Changing an antibody against a Bacillaceae iron-sulfur cluster biosynthesis family protein

The target, an iron-sulfur cluster biosynthesis family protein: MNIYITESAETELLSRRPELTSNLLLIKFDIDGCGCVVSGVSKLIEVKEISEGEELLLCNSKCLKVAVQTQYKWAYDNTIIIEYSTTAKMFQLKSPNEMLNPRMMFVPLV

The starting antibody Fv, numbered sequentially along each chain: VH: QVQLVQSGAEVAKPGTSVKLSCKASGYISTNTVAQWVKQRPGQGLEWIGTINPNNGFVGYAQKFQGKATLTADKSSKTVYMHLSSLASEDSAVYYCARFNPLLLSDKHYWGQGTSVTVSS VL: DIVMTQSHLSMSTSLGDPVSITCKASQDIKSLVAWYQQKPGQSPRRLIYSASNRDIGVPDRFTGSGAGTDFTFTISSVQAEDLAVYYCQQLYNLPFTFGGGTKLEIK

Structure prediction before any mutation:
């Protein structure tokens, strides 16, 4: 399983959080969000280190490292893509032919 | 729009096997997985297993390990369940369902069910 | 395996009355519960996903609530067409287990 980060997504992430050169990104399947629409939607979360039950993906970026929860790895395609839509001003999670999450929240470290 | 069409009813002798099919009749997201569910007459729903056609993952409930075998033909949008060593307790209606496990708000589809009757 | 328990096998109610059906998980499953309706002779239909979200086309008299281990499915005003068996299913961990079902009967 591997991940591609588009040029627009890498630029936007590093613009918001230069610390991502030293920290990591976690794609988290998280349903603890707001009470109005919780669909088990993935979030992109900045973390200092990966935890037990999380694993790094093979990534195209030289600057960014990305992990997933091992528990949900079975549900992903073999290749997934992090995109930033400048029109929608939203991060997106894709497979090569399909939209996985059209509005993926980025949660920086506080 | 999209329908899951399951194969026709089966009548089989004990000790034989059957192969059930479930085909999507329209566009279905490539990120959908299939799950299979058993329902005996007058009884509840029992989860059998899941198959992810995109990465080849297959998972079974322990009760169905060795009883059911799930396969998929991605190009025909069809998933299959093979039931082996049929016994009277395998007489049931079998449903397939398809959904996107990464986006639960996406459409959730059920087939019409396939009746399997095991009789001597 | 995560055990999903629906404590009532059947419930009787009158038309227009509210009814609540409960489901308890053997461990914390966050909000990853779906609720299904199965009318006599039909395939199941998902009504609620992620504990509280209605599917498209599901009437607003159907609601879901809960998180963690305790989940509730409510019909605010029961209609004749609501005669069915109702199941919960957890989607937190494989195997994706169902509750035993609760049959709704109308007096």
């Amino acid at each position: 399983m591997n991940i591609y980060i588009t040029e627009s997504a890498e630029t936007e992430l590093l613009s918001r959080r230069p610390e991502l050169t030293s920290n990591l990104l976690l794609i988290k399947f998280d349903i603890d969000g707001c009470g109005c629409v919780v669909s088990g939607v993935s979030k992109l979360i900045e973390v200092k280190e990966i935890s037990e039950g999380e694993e790094l993906l093979l990534c195209n970026s030289k600057c960014l490292k990305v992990a997933v929860q091992t528990q949900y790895k079975w549900a992903y395609d073999n290749t997934i893509i992090i995109e930033y839509s400048t029109t929608a001003k939203m991060f997106q999670l894709k497979s090569p032919n399909e939209m996985l999450n059209p509005r993926m929240m980025f949660v920086p470290l506080v | 729009q999209v329908q899951l069409v399951q194969s026709g009813a089966e009548v089989a002798k004990p000790g034989t096997s059957v192969k059930l099919s479930c085909k999507a009749s329209g566009y279905i997201s490539t990120n959908t997985v299939a799950q299979w569910v058993k329902q005996r007459p007058g009884q509840g729903l029992e989860w059998i297993g899941t198959i992810n056609p995109n990465n080849g993952f297959v998972g079974y409930a322990q009760k169905f390990q060795g009883k059911a075998t799930l396969t998929a033909d991605k190009s025909s949008k069809t998933v299959y369940m093979h039931l082996s060593s049929l016994a009277s307790e395998d007489s049931a209606v079998y449903y397939c369902a398809r959904f996107n496990p990464l986006l639960l708000s996406d459409k959730h589809y059920w087939g019409q069910g396939t009746s399997v009757t095991v009789s001597s | 395996d995560i055990v999903m328990t629906q404590s009532h096998l059947s419930m009787s109610t009158s038309l227009g009355d509210p009814v609540s059906i409960t489901c308890k998980a053997s461990q914390d499953i966050k909000s990853l519960v779906a609720w299904y309706q199965q009318k006599p002779g039909q395939s199941p239909r998902r009504l609620i996903y992620s504990a509280s979200n209605r599917d498209i086309g599901v009437p607003d008299r159907f609601t879901g609530s809960g998180a963690g281990t305790d989940f509730t499915f409510t019909i605010s005003s029961v209609q004749a067409e609501d005669l069915a068996v109702y199941y919960c299913q957890q989607l937190y961990n494989l195997p994706f287990t169902f509750g035993g079902g609760t049959k709704l009967e109308i007096k």

Nothing here has been measured: all structures and effects on binding are a model's predictions.

1. Problem: What do heavy-chain L102M in CDR-H3 and light-chain S31H in CDR-L1 do together? Solution: Predicted binding is about the same, so the parent sequence stays. L102 packs against target A75, Y76 and L100; methionine, also hydrophobic, keeps these and reaches F29. Light-chain H31, like the serine, only grazes the target.

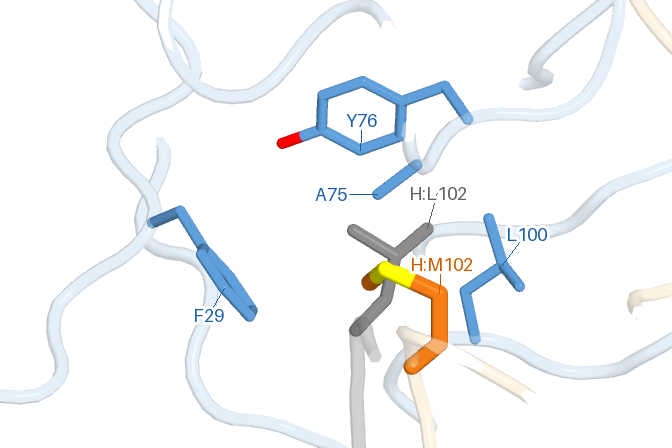
Heavy-chain L102M with target F29, A75, Y76 and L100, showing the old side chain in gray, the new in orange and the target in blue. Dashes in these pictures mark polar contacts in a single prediction; only those that persist from model to model count as bonds in the text.

2. Problem: How do heavy-chain P101N and light-chain L32F fare? Solution: They are predicted to impair binding and are dropped. P101 rests on target W74 and A75, and light-chain L32 on target F29 and I31. The variant has no reliable pose, but added polarity at the first site or bulk at the second may disturb these nonpolar contacts.

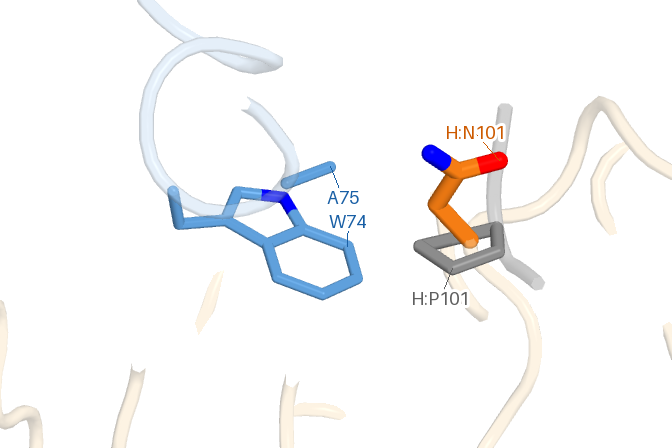
Heavy-chain P101N with target W74 and A75.

3. Problem: What follows from heavy-chain N52I and L102K? Solution: The variant is less likely to bind, by the model, and is set aside. Its placement is uncertain. Isoleucine cannot make the side-chain hydrogen bond from N52, in CDR-H2, to the backbone of target W74, and lysine brings charge to a hydrophobic contact. Either could be responsible.

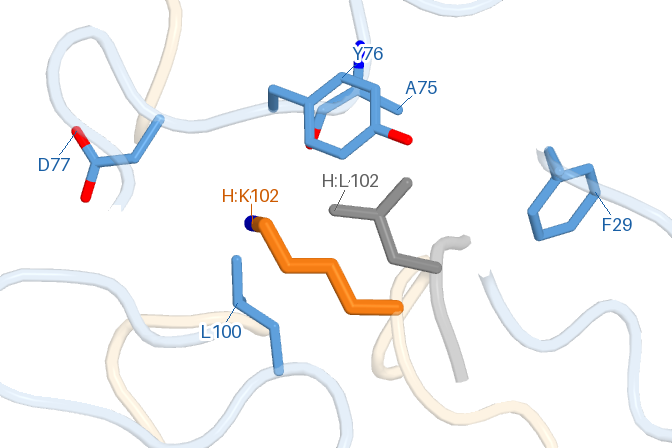
Heavy-chain L102K, overlaid on the parent's pose, with target F29, A75, Y76, D77 and L100.

4. Problem: What happens with heavy-chain T50Q and F57W, both in CDR-H2? Solution: This is expected to be a weaker binder, and the parent sequence stands. T50 lightly touches target W74, while F57 packs against it. Two larger side chains might crowd that ring, though no dependable pose confirms it.

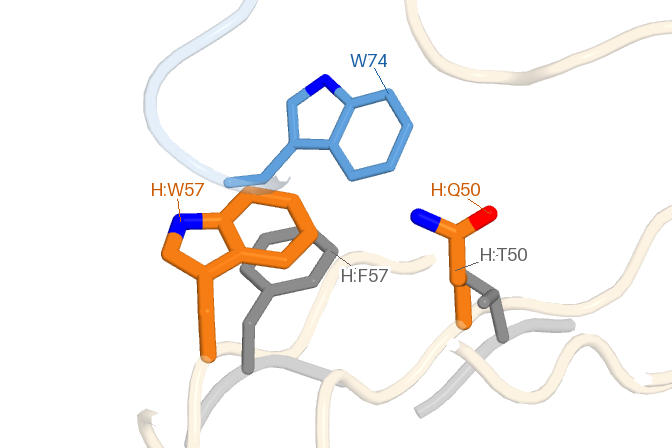
Heavy-chain F57W and T50Q with target W74.

5. Problem: How does the antibody respond to heavy-chain L104K and light-chain L94V? Solution: It becomes a poorer predicted binder, so neither change is kept. Heavy-chain L104 only brushes target G40, whereas light-chain L94 packs on target W74. The shorter valine may lose that contact, or lysine's charge may be unwelcome; the model cannot place the variant confidently.

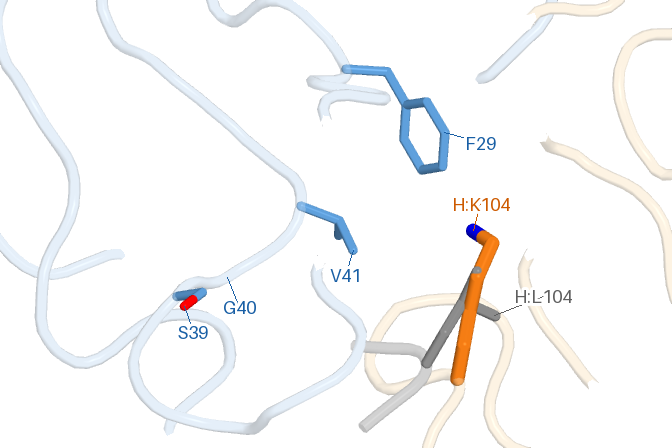
Heavy-chain L104K with target F29, S39, G40 and V41.

6. Problem: What about heavy-chain T50F with N55H? Solution: The pair is predicted to impair binding and is discarded. N55 hydrogen-bonds to the backbone of target W74 and Y76, a geometry histidine may not match, and phenylalanine adds bulk beside W74. Without a trustworthy pose, both explanations remain guesses.

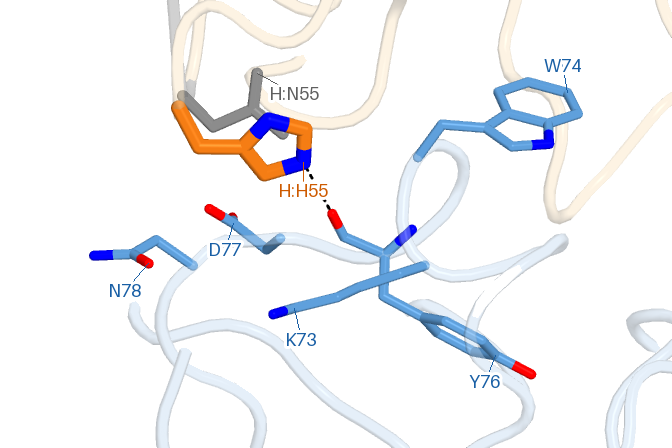
Heavy-chain N55H with target K73, W74, Y76, D77 and N78.

7. Problem: What does heavy-chain L103R do alone in CDR-H3? Solution: It is predicted to improve binding and enters the parent sequence. Leucine grazes target S39, V41 and L100; arginine grazes G40, M99, L100 and P102. Elsewhere, the backbone of heavy-chain T30 gains a hydrogen bond to target E98. Arginine's own light contacts do not explain the gain, which may be indirect.

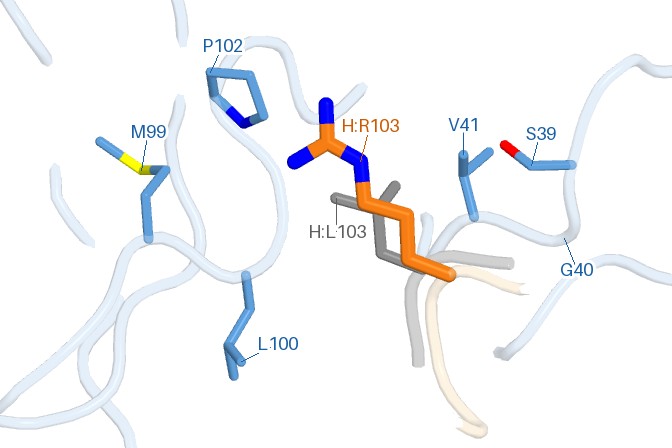
Heavy-chain L103R with target S39, G40, V41, M99, L100 and P102.

8. Problem: What is the effect of heavy-chain F57Y? Solution: Predicted binding hardly moves, and F57 stays. Both rings pack against target W74, and tyrosine's hydroxyl finds no new partner on the target.

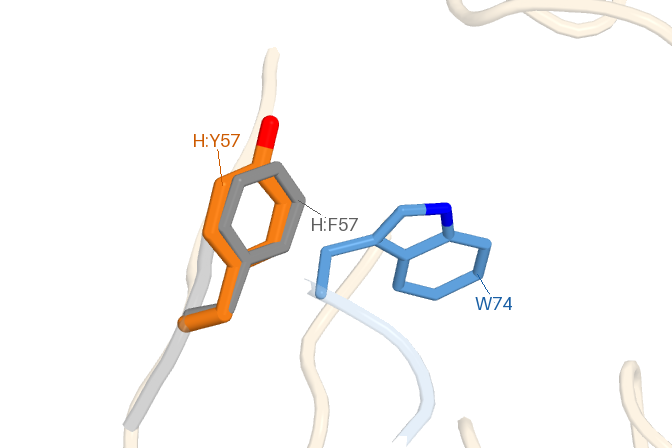
Heavy-chain F57Y with target W74.

9. Problem: How do heavy-chain N31Y in CDR-H1 and light-chain S31E fare? Solution: The variant is about as likely to bind, by the model, and is not adopted. Heavy-chain N31 packs on target L100; tyrosine adds Y76, D77 and S95, hydrogen-bonding to the S95 backbone. Light-chain E31 remains peripheral, and light-chain N93 loses its bond to target Q71. The gains and the loss may cancel.

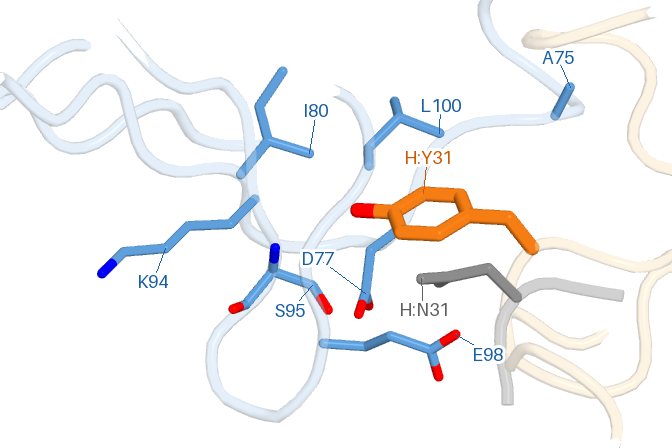
Heavy-chain N31Y with target A75, D77, I80, K94, S95, E98 and L100.

10. Problem: What comes of heavy-chain S29G and light-chain F96Y? Solution: Expected binding is much as before, leaving the parent sequence in place. Glycine gives up serine's hydrogen bond to target E98, but the backbone of heavy-chain N31 gains one, perhaps compensating. Heavy-chain D106 also comes near E98, pairing like charges. Light-chain Y96 packs on target W74 as phenylalanine does.

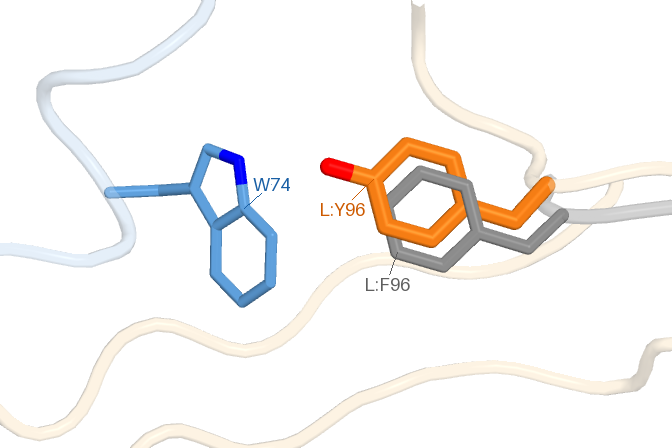
Light-chain F96Y with target W74.

11. Problem: What do heavy-chain L104F and light-chain N93H in CDR-L3 do? Solution: They leave predicted binding essentially level and are not kept. Heavy-chain 104 goes from skimming target S39 to packing on F29, and histidine preserves asparagine's hydrogen bond and packing with target Q71. Reaching F29 is apparently not enough in this pairing.

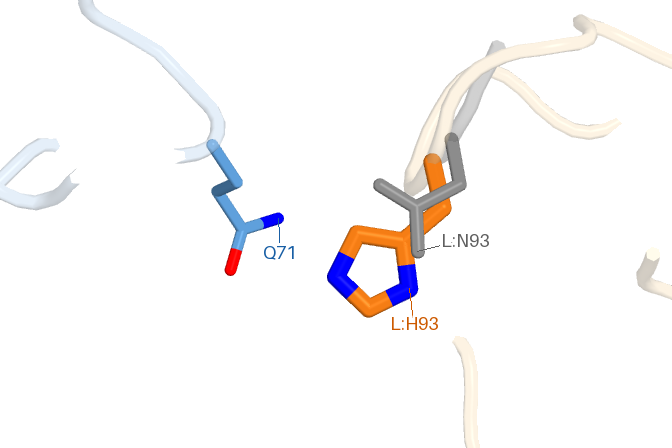
Light-chain N93H with target Q71.

12. Problem: What happens with heavy-chain T30Q and light-chain Y92R? Solution: The result is a poorer predicted binder, and both are dropped. Heavy-chain T30 bonds to target E98 through backbone and side chain; glutamine instead packs on N97. Light-chain Y92 packs on target I31 and makes a backbone bond to Q71, while arginine merely brushes Q71 and Y72. Losses at either site could explain the decline.

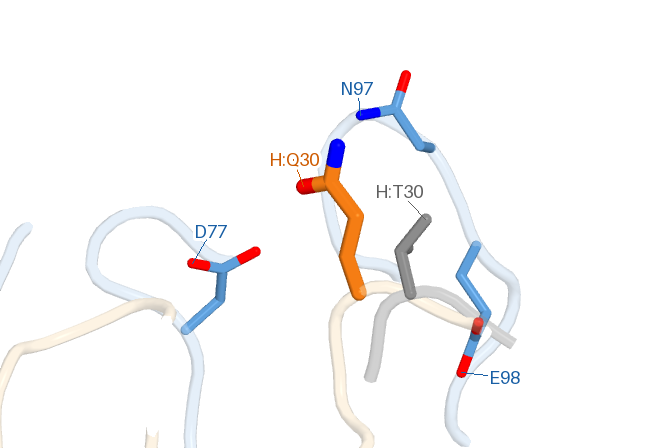
Heavy-chain T30Q with target D77, N97 and E98.

13. Problem: How do the neighboring changes heavy-chain L104P and S105I fare? Solution: The variant is expected to be a stronger binder and becomes the parent sequence. Both old residues graze target S39. Proline now packs on target F29, isoleucine lightly touches V37 and V38, and light-chain L32 gains packing on F29. Since F104 also reaches F29 without a net gain, a stiffer loop or the isoleucine may matter.

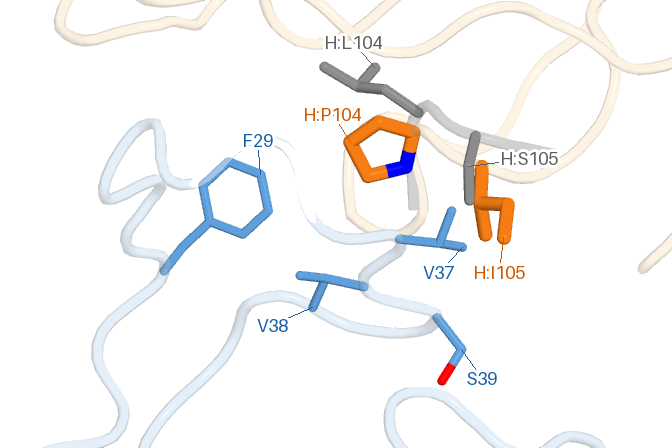
Heavy-chain L104P and S105I with target F29, V37, V38 and S39.

14. Problem: What follows from heavy-chain N52D and light-chain N93I? Solution: This antibody is far less likely to bind, by the model, and is rejected. No convincing pose emerges. Heavy-chain N52 bonds to the target W74 backbone, and aspartate, like isoleucine earlier, lacks its amide hydrogen-bond donor. Light-chain I93 also replaces a polar residue lying against target Q71, so the cause stays unresolved.

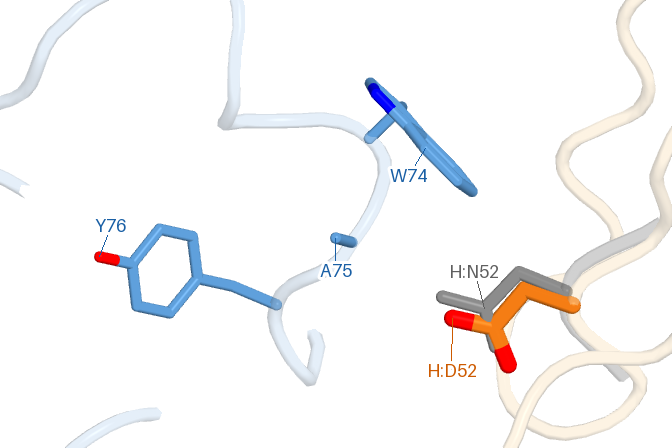
Heavy-chain N52D, overlaid on the parent's pose, with target W74, A75 and Y76.

15. Problem: What do heavy-chain F57W and light-chain Y92H do together? Solution: They are predicted to impair binding, so the parent sequence holds. Histidine keeps the backbone bond to target Q71 and adds side-chain bonds to Q71 and Y72. W57 still packs on target W74, but heavy-chain T50 loses that contact, heavy-chain P104 leaves target F29, and heavy-chain N31 loses a bond to target S95. These losses may outweigh the new contacts.

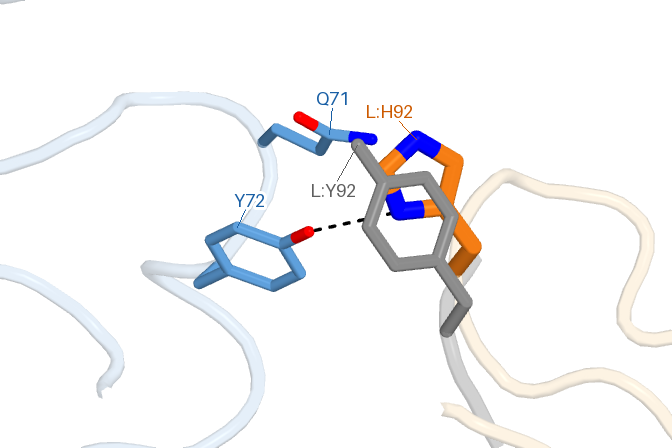
Light-chain Y92H with target Q71 and Y72.

16. Problem: What comes of heavy-chain F57L and light-chain F96L? Solution: The variant is a better predicted binder, and both changes are carried forward. Each leucine retains phenylalanine's packing on target W74, and heavy-chain L57 adds K73. Heavy-chain N52 gains a bond to the target Y76 backbone, heavy-chain N55 moves a bond from the W74 backbone to that of K73, and heavy-chain V33 leaves W74. Smaller hydrophobic side chains may seat W74 better, though neither change is tested alone.

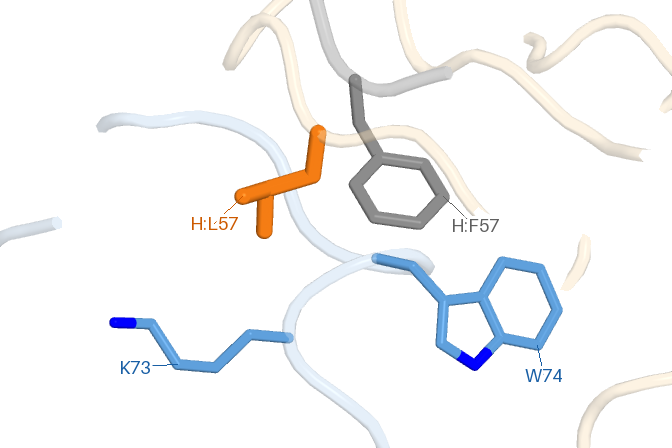
Heavy-chain F57L with target K73 and W74.

The best design carries heavy-chain F57L, L103R, L104P and S105I with light-chain F96L. It has a confidently modelled interface and is expected to be a much stronger binder than the start.

Its sequence: VH: QVQLVQSGAEVAKPGTSVKLSCKASGYISTNTVAQWVKQRPGQGLEWIGTINPNNGLVGYAQKFQGKATLTADKSSKTVYMHLSSLASEDSAVYYCARFNPLRPIDKHYWGQGTSVTVSS VL: DIVMTQSHLSMSTSLGDPVSITCKASQDIKSLVAWYQQKPGQSPRRLIYSASNRDIGVPDRFTGSGAGTDFTFTISSVQAEDLAVYYCQQLYNLPLTFGGGTKLEIK

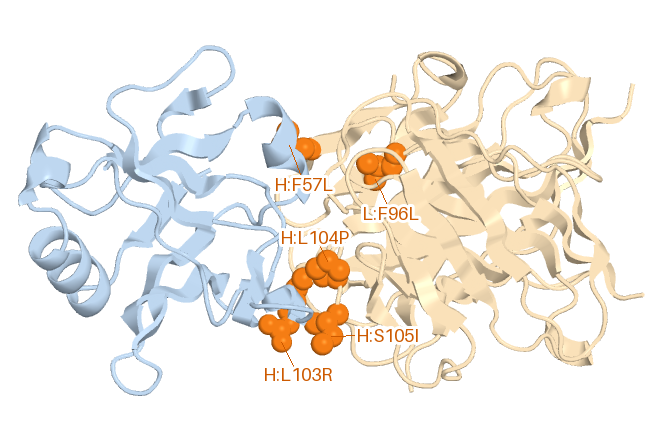
The final complex, with the target pale blue, the antibody pale orange and side chains that differ from the start as orange spheres.

What does this target want? The predictions favor a close, mostly nonpolar fit around target W74, supplied by heavy-chain T50, L57 and P101 and light-chain L94 and L96. They also favor hydrophobic residues at heavy-chain 102 and 104 and light-chain 32, which together cover target F29, I31, V41, A75 and Y76. In CDR-H3, R103 and the P104–I105 pair are favored, although R103 and I105 make little direct contact.

Small polar side chains suit the remaining sites. Heavy-chain N52 and N55 bond to the target backbone at K73, W74 and Y76. Heavy-chain S29, N100 and the N31 backbone bond to target E98, though heavy-chain D106 leaves a like charge nearby. Light-chain N93 and the Y92 backbone bond to target Y72 in the final model.

The predictions disfavor larger residues at heavy-chain 50, tryptophan at 57, lysine at 102 or 104, and replacing heavy-chain N52 or light-chain Y92. Each warning comes from paired changes, so none is pinned to a single residue.